Client: The target is the serine/threonine-protein kinase RsbW, from the Terrabacteria group, possibly just one domain of it. The binder is a nanobody.

Target sequence: MSGSAVSEHRLDFASPPDDVSAVHDFLAGVWGTEPTVGPEDRMAFELALIELASNVVEHAGGGARVACSLDLAVTGDGLEARLTDDGRPTSVDPSAAALPDASAESGRGLALVGMVVDELRYERDGDRNRWTVRRGRAADGAAH

Starting nanobody: EVQLVESGGGLVQAGGSLRLSCVASGITGDLIYMAWYRQPPGNERDWVATILLDYTYYADSVKGRFTVSRDNAKNTLYLQMNSLEPEDTATYYCWDRSRKIWGQGTLVTVSS

Predicted complex (target, then binder):
Amino acid sequence: MSGSAVSEHRLDFASPPDDVSAVHDFLAGVWGTEPTVGPEDRMAFELALIELASNVVEHAGGGARVACSLDLAVTGDGLEARLTDDGRPTSVDPSAAALPDASAESGRGLALVGMVVDELRYERDGDRNRWTVRRGRAADGAAH
Amino acid sequence: EVQLVESGGGLVQAGGSLRLSCVASGITGDLIYMAWYRQPPGNERDWVATILLDYTYYADSVKGRFTVSRDNAKNTLYLQMNSLEPEDTATYYCWDRSRKIWGQGTLVTVSS
Repeated sequence: MSGSAVSEHRLDFASPPDDVSAVHDFLAGVWGTEPTVGPEDRMAFELALIELASNVVEHAGGGARVACSLDLAVTGDGLEARLTDDGRPTSVDPSAAALPDASAESGRGLALVGMVVDELRYERDGDRNRWTVRRGRAADGAAH
Repeated sequence: EVQLVESGGGLVQAGGSLRLSCVASGITGDLIYMAWYRQPPGNERDWVATILLDYTYYADSVKGRFTVSRDNAKNTLYLQMNSLEPEDTATYYCWDRSRKIWGQGTLVTVSS
């Protein structure tokens, strides 16, 4: 994690038996301890992380178990997270942002992530996938 | 150089309505991810509403009373504010999240 963290949080989960509700519960806990993260940033970052976790569960498993870890840092500059899984590598280029196929619900996944975060990276490290996202806080505008 | 200019603010009685506009100039492409914030006198900026693609999101305090929309042909973001209350008094700012640009603000004063 880069920068000076105000707090750091970690979730380990596996599908099966877990699903994206584990991420929802985890984030609810994080927001409870981090009152300085505003509601728009919470909404946007949660949307990104749920979409990434859903993609991992759907793509990496093919019916097999996938183990995941989610590291989240709240920093003075914003929010940063890494999602690491032991599933199959992705062939999707995250910089392209669009998935042209699938239903309306799934066809916009990575594109939506790219729109709500400032940085989206994917890398394959040995037998693990690593997704990194970062979102800067909304500018506070005028100072007093 | 990209600029956002808000307008439509003013003095209105409680229960009244206003429509704010935010015109973007100097941009290329559409207004895809935009938000309204407001800053009450002596307070920090609070989130009001967001439009992302075809989706809209609202702060609990304005849900059901305010509507965000946009017209990409005019490079304009709108905020329709109904059933205004004195607590809605603030300077309202538009925010282009993608380009990280704030407007200069338009003052809304709601009197009882």

What does the site look like?

Consultant: Target helices present a largely nonpolar surface, including P39, M43, L47, L112, M115 and V116, along with acidic E40. Nearby strands contribute D118 and R135. Numbering runs sequentially along each chain, without an antibody scheme. Every structure and change in binding here comes from computation, not measurement.

Client: How does the starting nanobody sit there?

Consultant: Its Y33, Y37 and T50 hydrogen-bond to target E40. Its I32, Y33, L52 and L53 gather around target M115, while its R97 and K100 form salt bridges with target D118.

Client: Round 1 makes L53I and Y57D in CDR2. What happens?

Consultant: Predicted affinity falls. The nanobody adopts a different pose, with position 53 leaving target M115 for M43, E46 and L47. Position 57 trades its contact with target M43 for a salt bridge to R108, which apparently does not compensate. The starting design remains the running best.

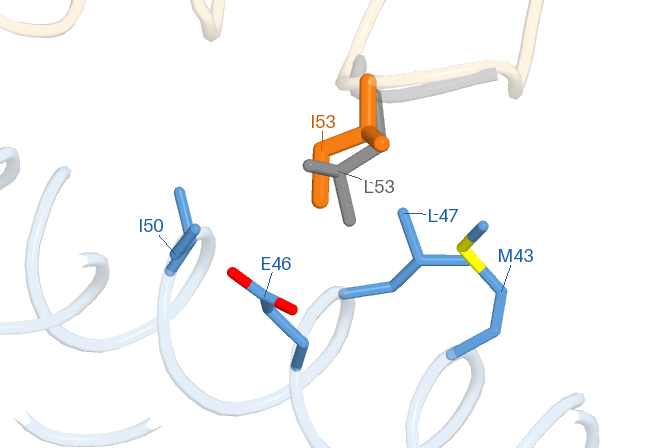
L53I near target M43, E46, L47 and I50, with the old binder laid onto the new pose; close-ups show old side chains gray, new ones orange and target residues blue. Only one of the repeated predictions is pictured each time, with dashes for its possible hydrogen bonds; some don't hold up in repeat predictions, and the text doesn't count them.

Client: Round 2 pairs Y55L in CDR2 with K100R in CDR3.

Consultant: This is a better predicted binder and becomes the running best. Binder Y55 only grazed target R108, and L55 has no steady partner. R100 keeps the salt bridge to target D118. Arginine's broad, charged tip may suit that carboxylate better, but the two mutations' effects cannot be separated.

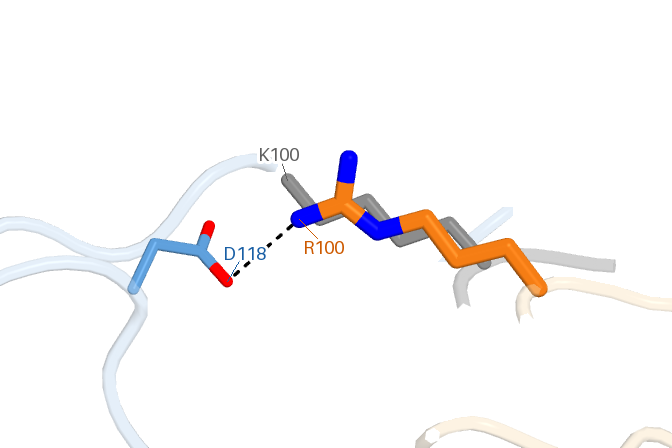
K100R beside target D118.

Client: What about L53R in round 3?

Consultant: Predicted affinity falls sharply. Binder L53 lay against target M115, and with arginine there is no dependable pose. A long, charged side chain probably fits badly against that nonpolar methionine.

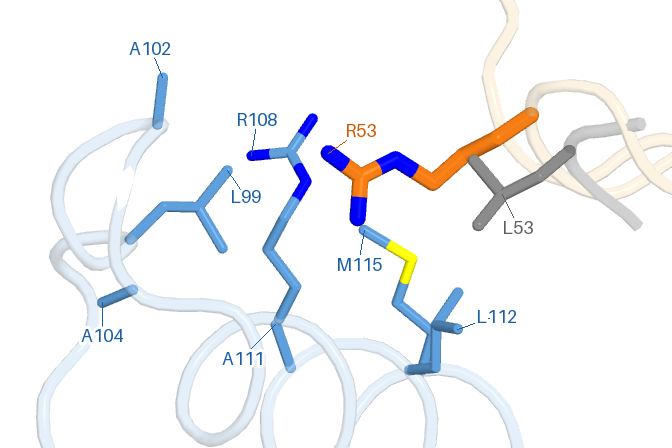
L53R among target residues including R108, A111, L112 and M115.

Client: Round 4 combines I32V in CDR1 with L53P.

Consultant: It is a far poorer predicted binder, and its placement is uncertain. Binder I32 has no steady contact in the running best, whereas L53 meets target M115. Proline could shorten that reach and strain the loop, though neither mutation is isolated.

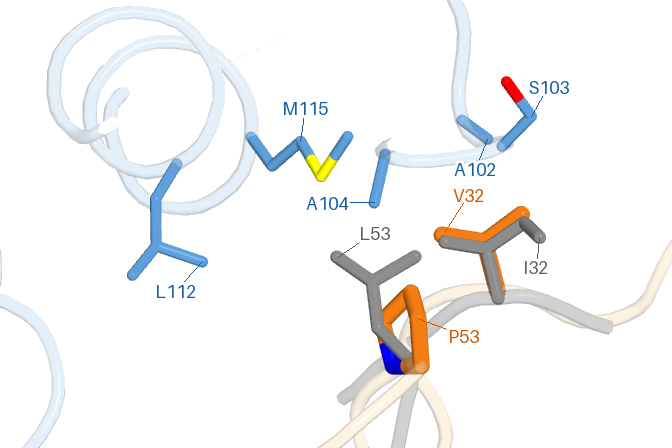
L53P and I32V near target L112 and M115, with the variant laid onto the earlier pose.

Client: And R97N, in CDR3, for round 5?

Consultant: Predicted affinity drops steeply, leaving no reliable pose. Binder R97 formed a salt bridge with target D118, despite lying near the like charge of R135. Asparagine is shorter and neutral, so losing the bridge likely costs more than easing the repulsion gains.

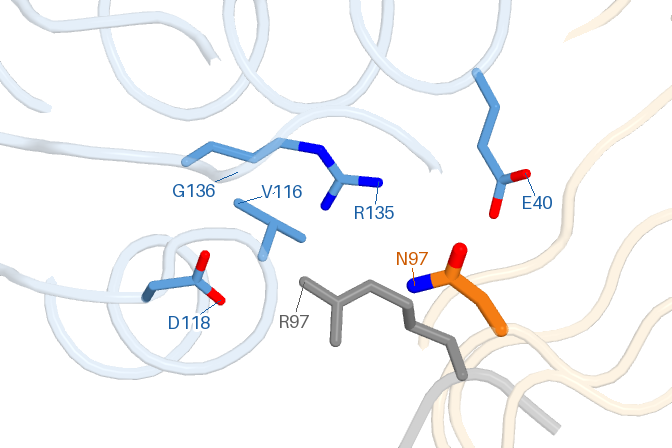
R97N with target E40, V116, D118, R135 and G136.

Client: Round 6 changes the next residue, with S98P.

Consultant: Predicted affinity rises, and P98 joins the running best. Neither serine nor proline contacts the target steadily, and binder Y37 even loses its hydrogen bond to target E40, so the contacts do not explain the gain. Proline might stiffen CDR3 between the two arginines.

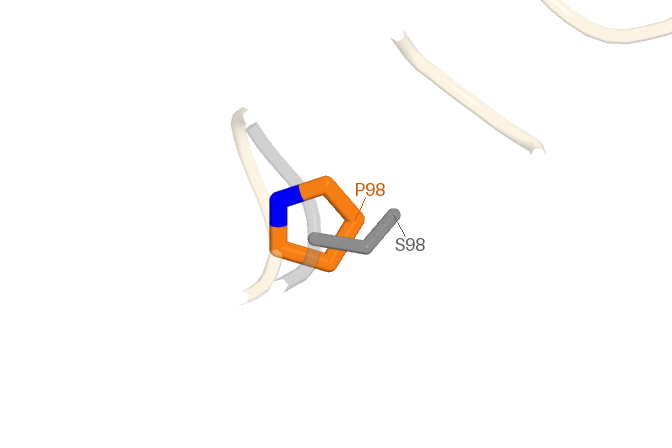
S98P, with no target residue close enough to be drawn.

Client: How do L53G and R100N fare in round 7?

Consultant: They give a much poorer predicted binder, with no convincing pose. Glycine removes the side chain that met target M115, and asparagine removes a charge that paired with target D118. Either loss could be responsible.

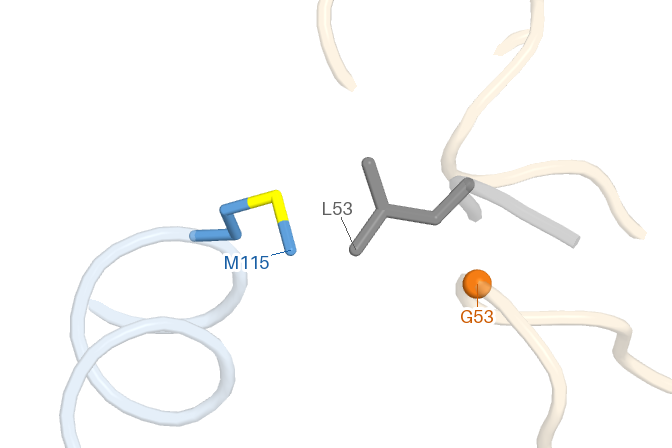
L53G beside target M115.

Client: Round 8 brings L52F and L53F.

Consultant: Predicted affinity falls a long way, and the nanobody cannot be placed with confidence. Its L52 rested against target L112, M115 and V116, and its L53 against M115. Phenylalanine is also nonpolar, but adjacent rigid rings may be too bulky here.

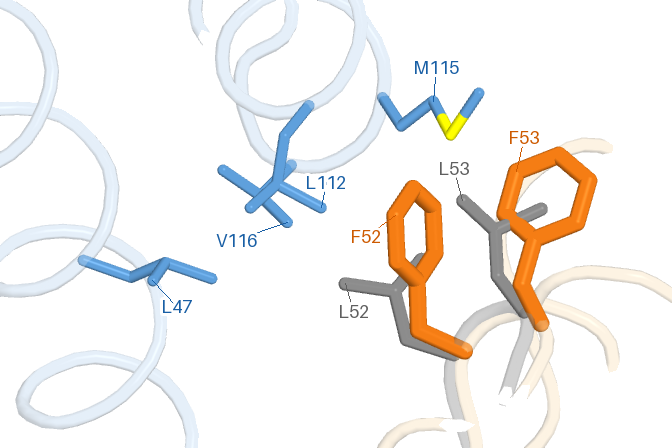
L52F and L53F near target L47, L112, M115 and V116, with the variant laid onto the earlier pose.

Client: Round 9 puts T50K, in CDR2, together with R97N.

Consultant: The result is a far poorer predicted binder without a trustworthy pose. Binder T50 hydrogen-bonded to target E40 and touched M43. Lysine might in principle pair with E40, but it does not rescue the design. R97N was already damaging alone, so little can be concluded about T50K.

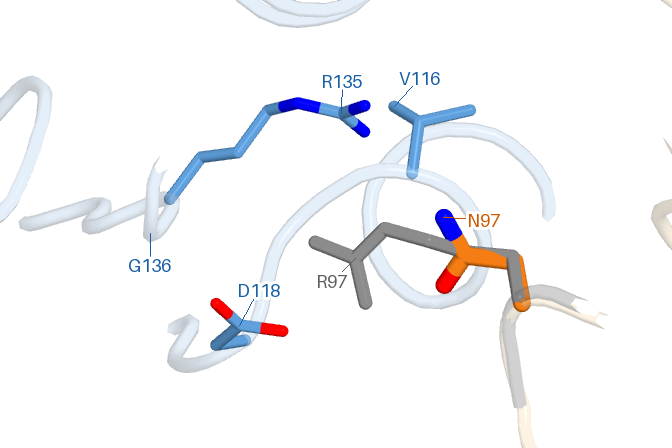
R97N near target V116, D118, R135 and G136, with the variant laid onto the earlier pose.

Client: And L55Y with R97N, in round 10?

Consultant: Again predicted affinity falls heavily, and the pose is unresolved. L55Y restores the original tyrosine at a position with no steady contact. Removing the charge that binder R97 offered target D118 is the likelier cause, given round 5.

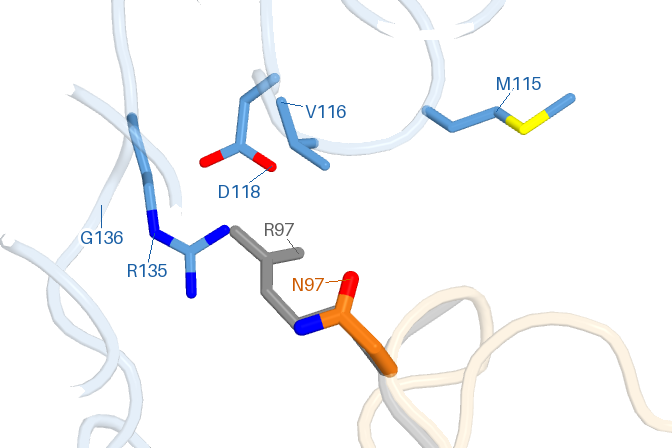
R97N near target M115, V116, D118 and R135, with the variant laid onto the earlier pose.

Client: Round 11 is L53T alone.

Consultant: That makes a poorer predicted binder. Threonine still touches target M115, but binder T50 loses its hydrogen bond to target E40. A smaller, more polar side chain may cover the methionine less well and let CDR2 shift.

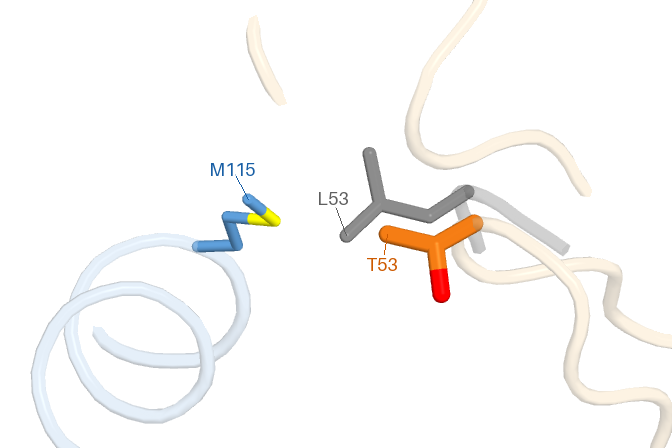
L53T beside target M115.

Client: What do L53S and L55W do in round 12?

Consultant: Predicted affinity falls markedly, and no pose is well supported. Small, polar serine replaces the leucine against target M115, while tryptophan adds bulk where binder L55 had no steady partner. The serine fits the pattern at position 53, but tryptophan may contribute too.

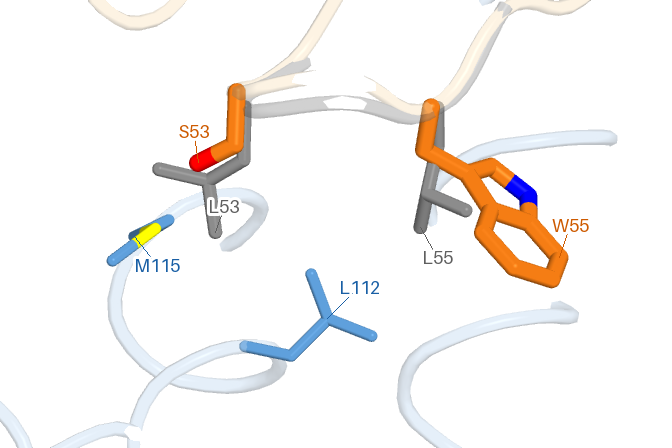
L53S and L55W near target L112 and M115, with the variant laid onto the earlier pose.

Client: Round 13 makes R100V.

Consultant: This is a much poorer predicted binder, with its position on the target in doubt. Valine cannot form the salt bridge that binder R100 made with target D118. Since R97 is still present, one positive residue in this loop appears insufficient.

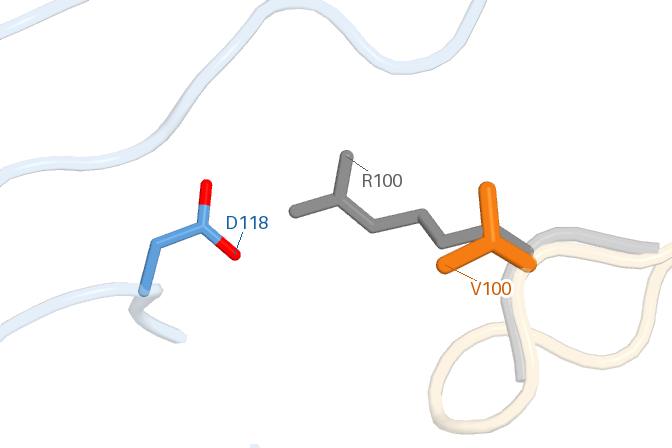
R100V near target D118, with the variant laid onto the earlier pose.

Client: Round 14 couples T50S with W95V in CDR3.

Consultant: Predicted affinity falls. Binder S50 only brushes target E40 and M43, losing threonine's hydrogen bond, and V95 lacks tryptophan's faint contact with target A138. Binder R97 switches its salt bridge from target D118 to E40, and binder Y33 loses its hydrogen bond to target R135. Binder Y37 regains its bond to E40, but the rearrangement seems unfavorable overall.

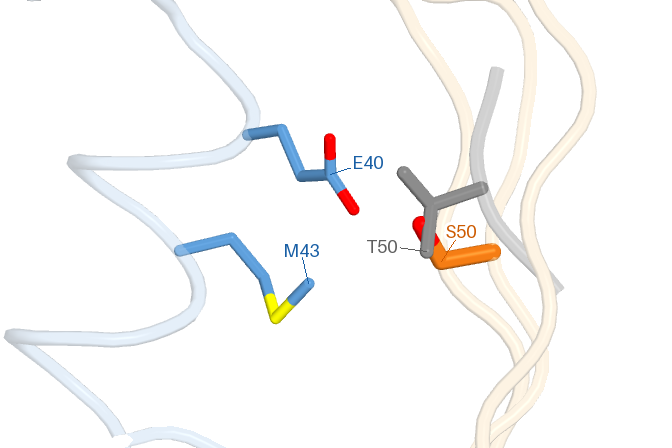
T50S beside target E40 and M43.

Client: What comes of L52I and Y57F in round 15?

Consultant: The pair yields a better predicted binder and enters the running best. Binder I52 touches target L112, M115 and V116 more lightly than leucine did. F57 keeps tyrosine's contact with target M43, and binder Y37 recovers its hydrogen bond to target E40. Dropping the hydroxyl may suit the nonpolar methionine, and isoleucine may let the loop settle differently, but neither earns the credit alone.

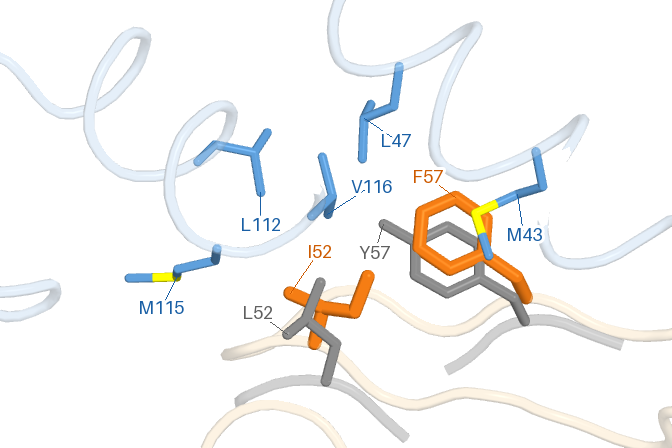
L52I and Y57F with target M43, L47, L112, M115 and V116.

Client: Round 16 turns to CDR1, with Y33R.

Consultant: Predicted affinity goes down. Tyrosine hydrogen-bonded to target E40 and R135 while lying against E40, M115 and V116. Arginine still touches M115, but bonds to the backbone of target M115 and V117 and forms a salt bridge with D118. Binder R100 loses its own bridge to D118 and bonds to the backbone of target R137, while binder I32 and T50 lose contact with target M115 and M43, respectively. The new charge seems to displace an existing partner at the cost of packing.

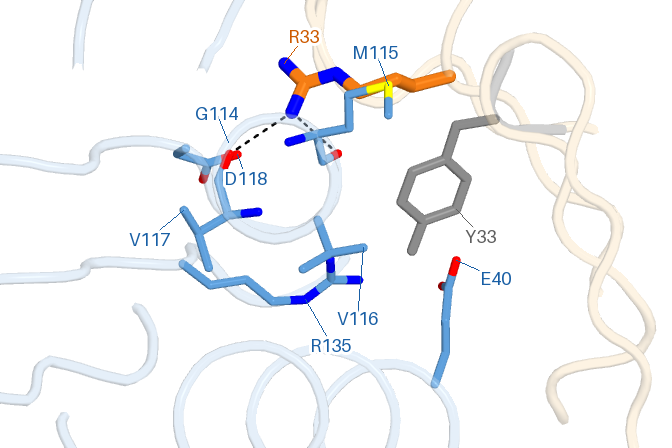
Y33R with target E40, M115, V116, V117, D118 and R135.

Client: Round 17 has W95I and R97T.

Consultant: It is a far poorer predicted binder, with no credible pose. Binder W95 only skimmed target A139, whereas R97 paired with target D118. Threonine, like asparagine, lacks the charge and reach for that, although W95I may add to the loss.

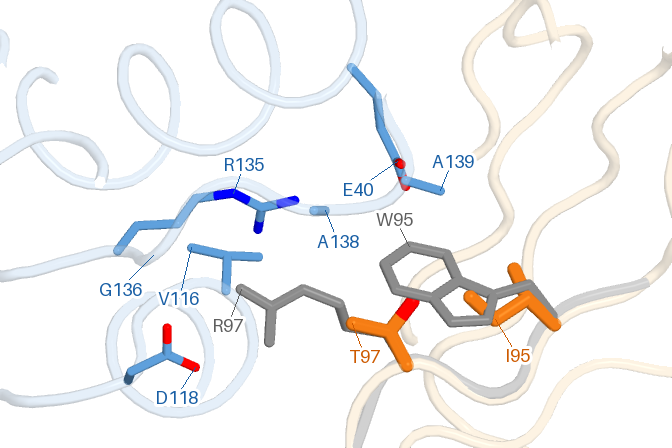
R97T and W95I near target D118, R135, A138 and A139, with the variant laid onto the earlier pose.

Client: Which design is best overall?

Consultant: The one from round 15, carrying L52I, Y55L, Y57F, S98P and K100R. It is a far better predicted binder than the start, and its interface is modelled with confidence. Its L55 now rests against target L112.

Final nanobody: EVQLVESGGGLVQAGGSLRLSCVASGITGDLIYMAWYRQPPGNERDWVATIILDLTFYADSVKGRFTVSRDNAKNTLYLQMNSLEPEDTATYYCWDRPRRIWGQGTLVTVSS

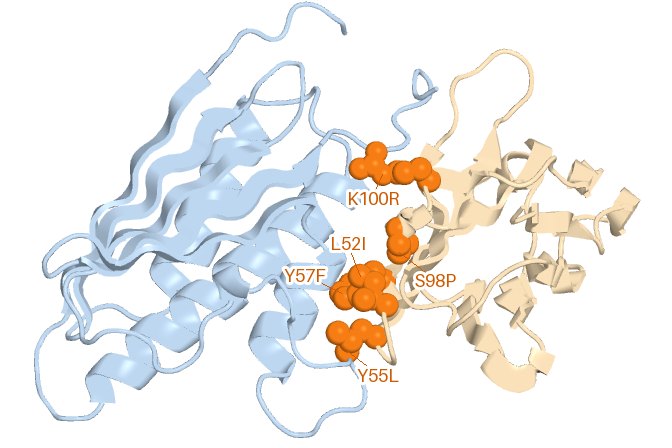
The whole final complex, with the target pale blue, the binder pale orange and side chains that differ from the start as orange spheres.

Client: So what does this target want from a binder?

Consultant: The predictions favor long, positive side chains at binder positions 97 and 100, both facing target D118, with arginine at each in the best design. Around target E40 they favor binder Y33 and T50 as hydrogen-bond partners, supported by framework Y37 and W47.

For the nonpolar patch, they favor binder L53 against target M115, which binder I32 and Y33 also meet. The best design adds F57 against target M43, I52 and L55 in CDR2, and P98 in CDR3, though only the proline's benefit is isolated.

They argue against neutral residues at 97 or 100, a competing arginine at 33, and paired aromatic rings at 52 and 53. Above all at 53, keep leucine: every design that replaces it, whether with a smaller, larger, charged or differently branched residue, is a poorer predicted binder.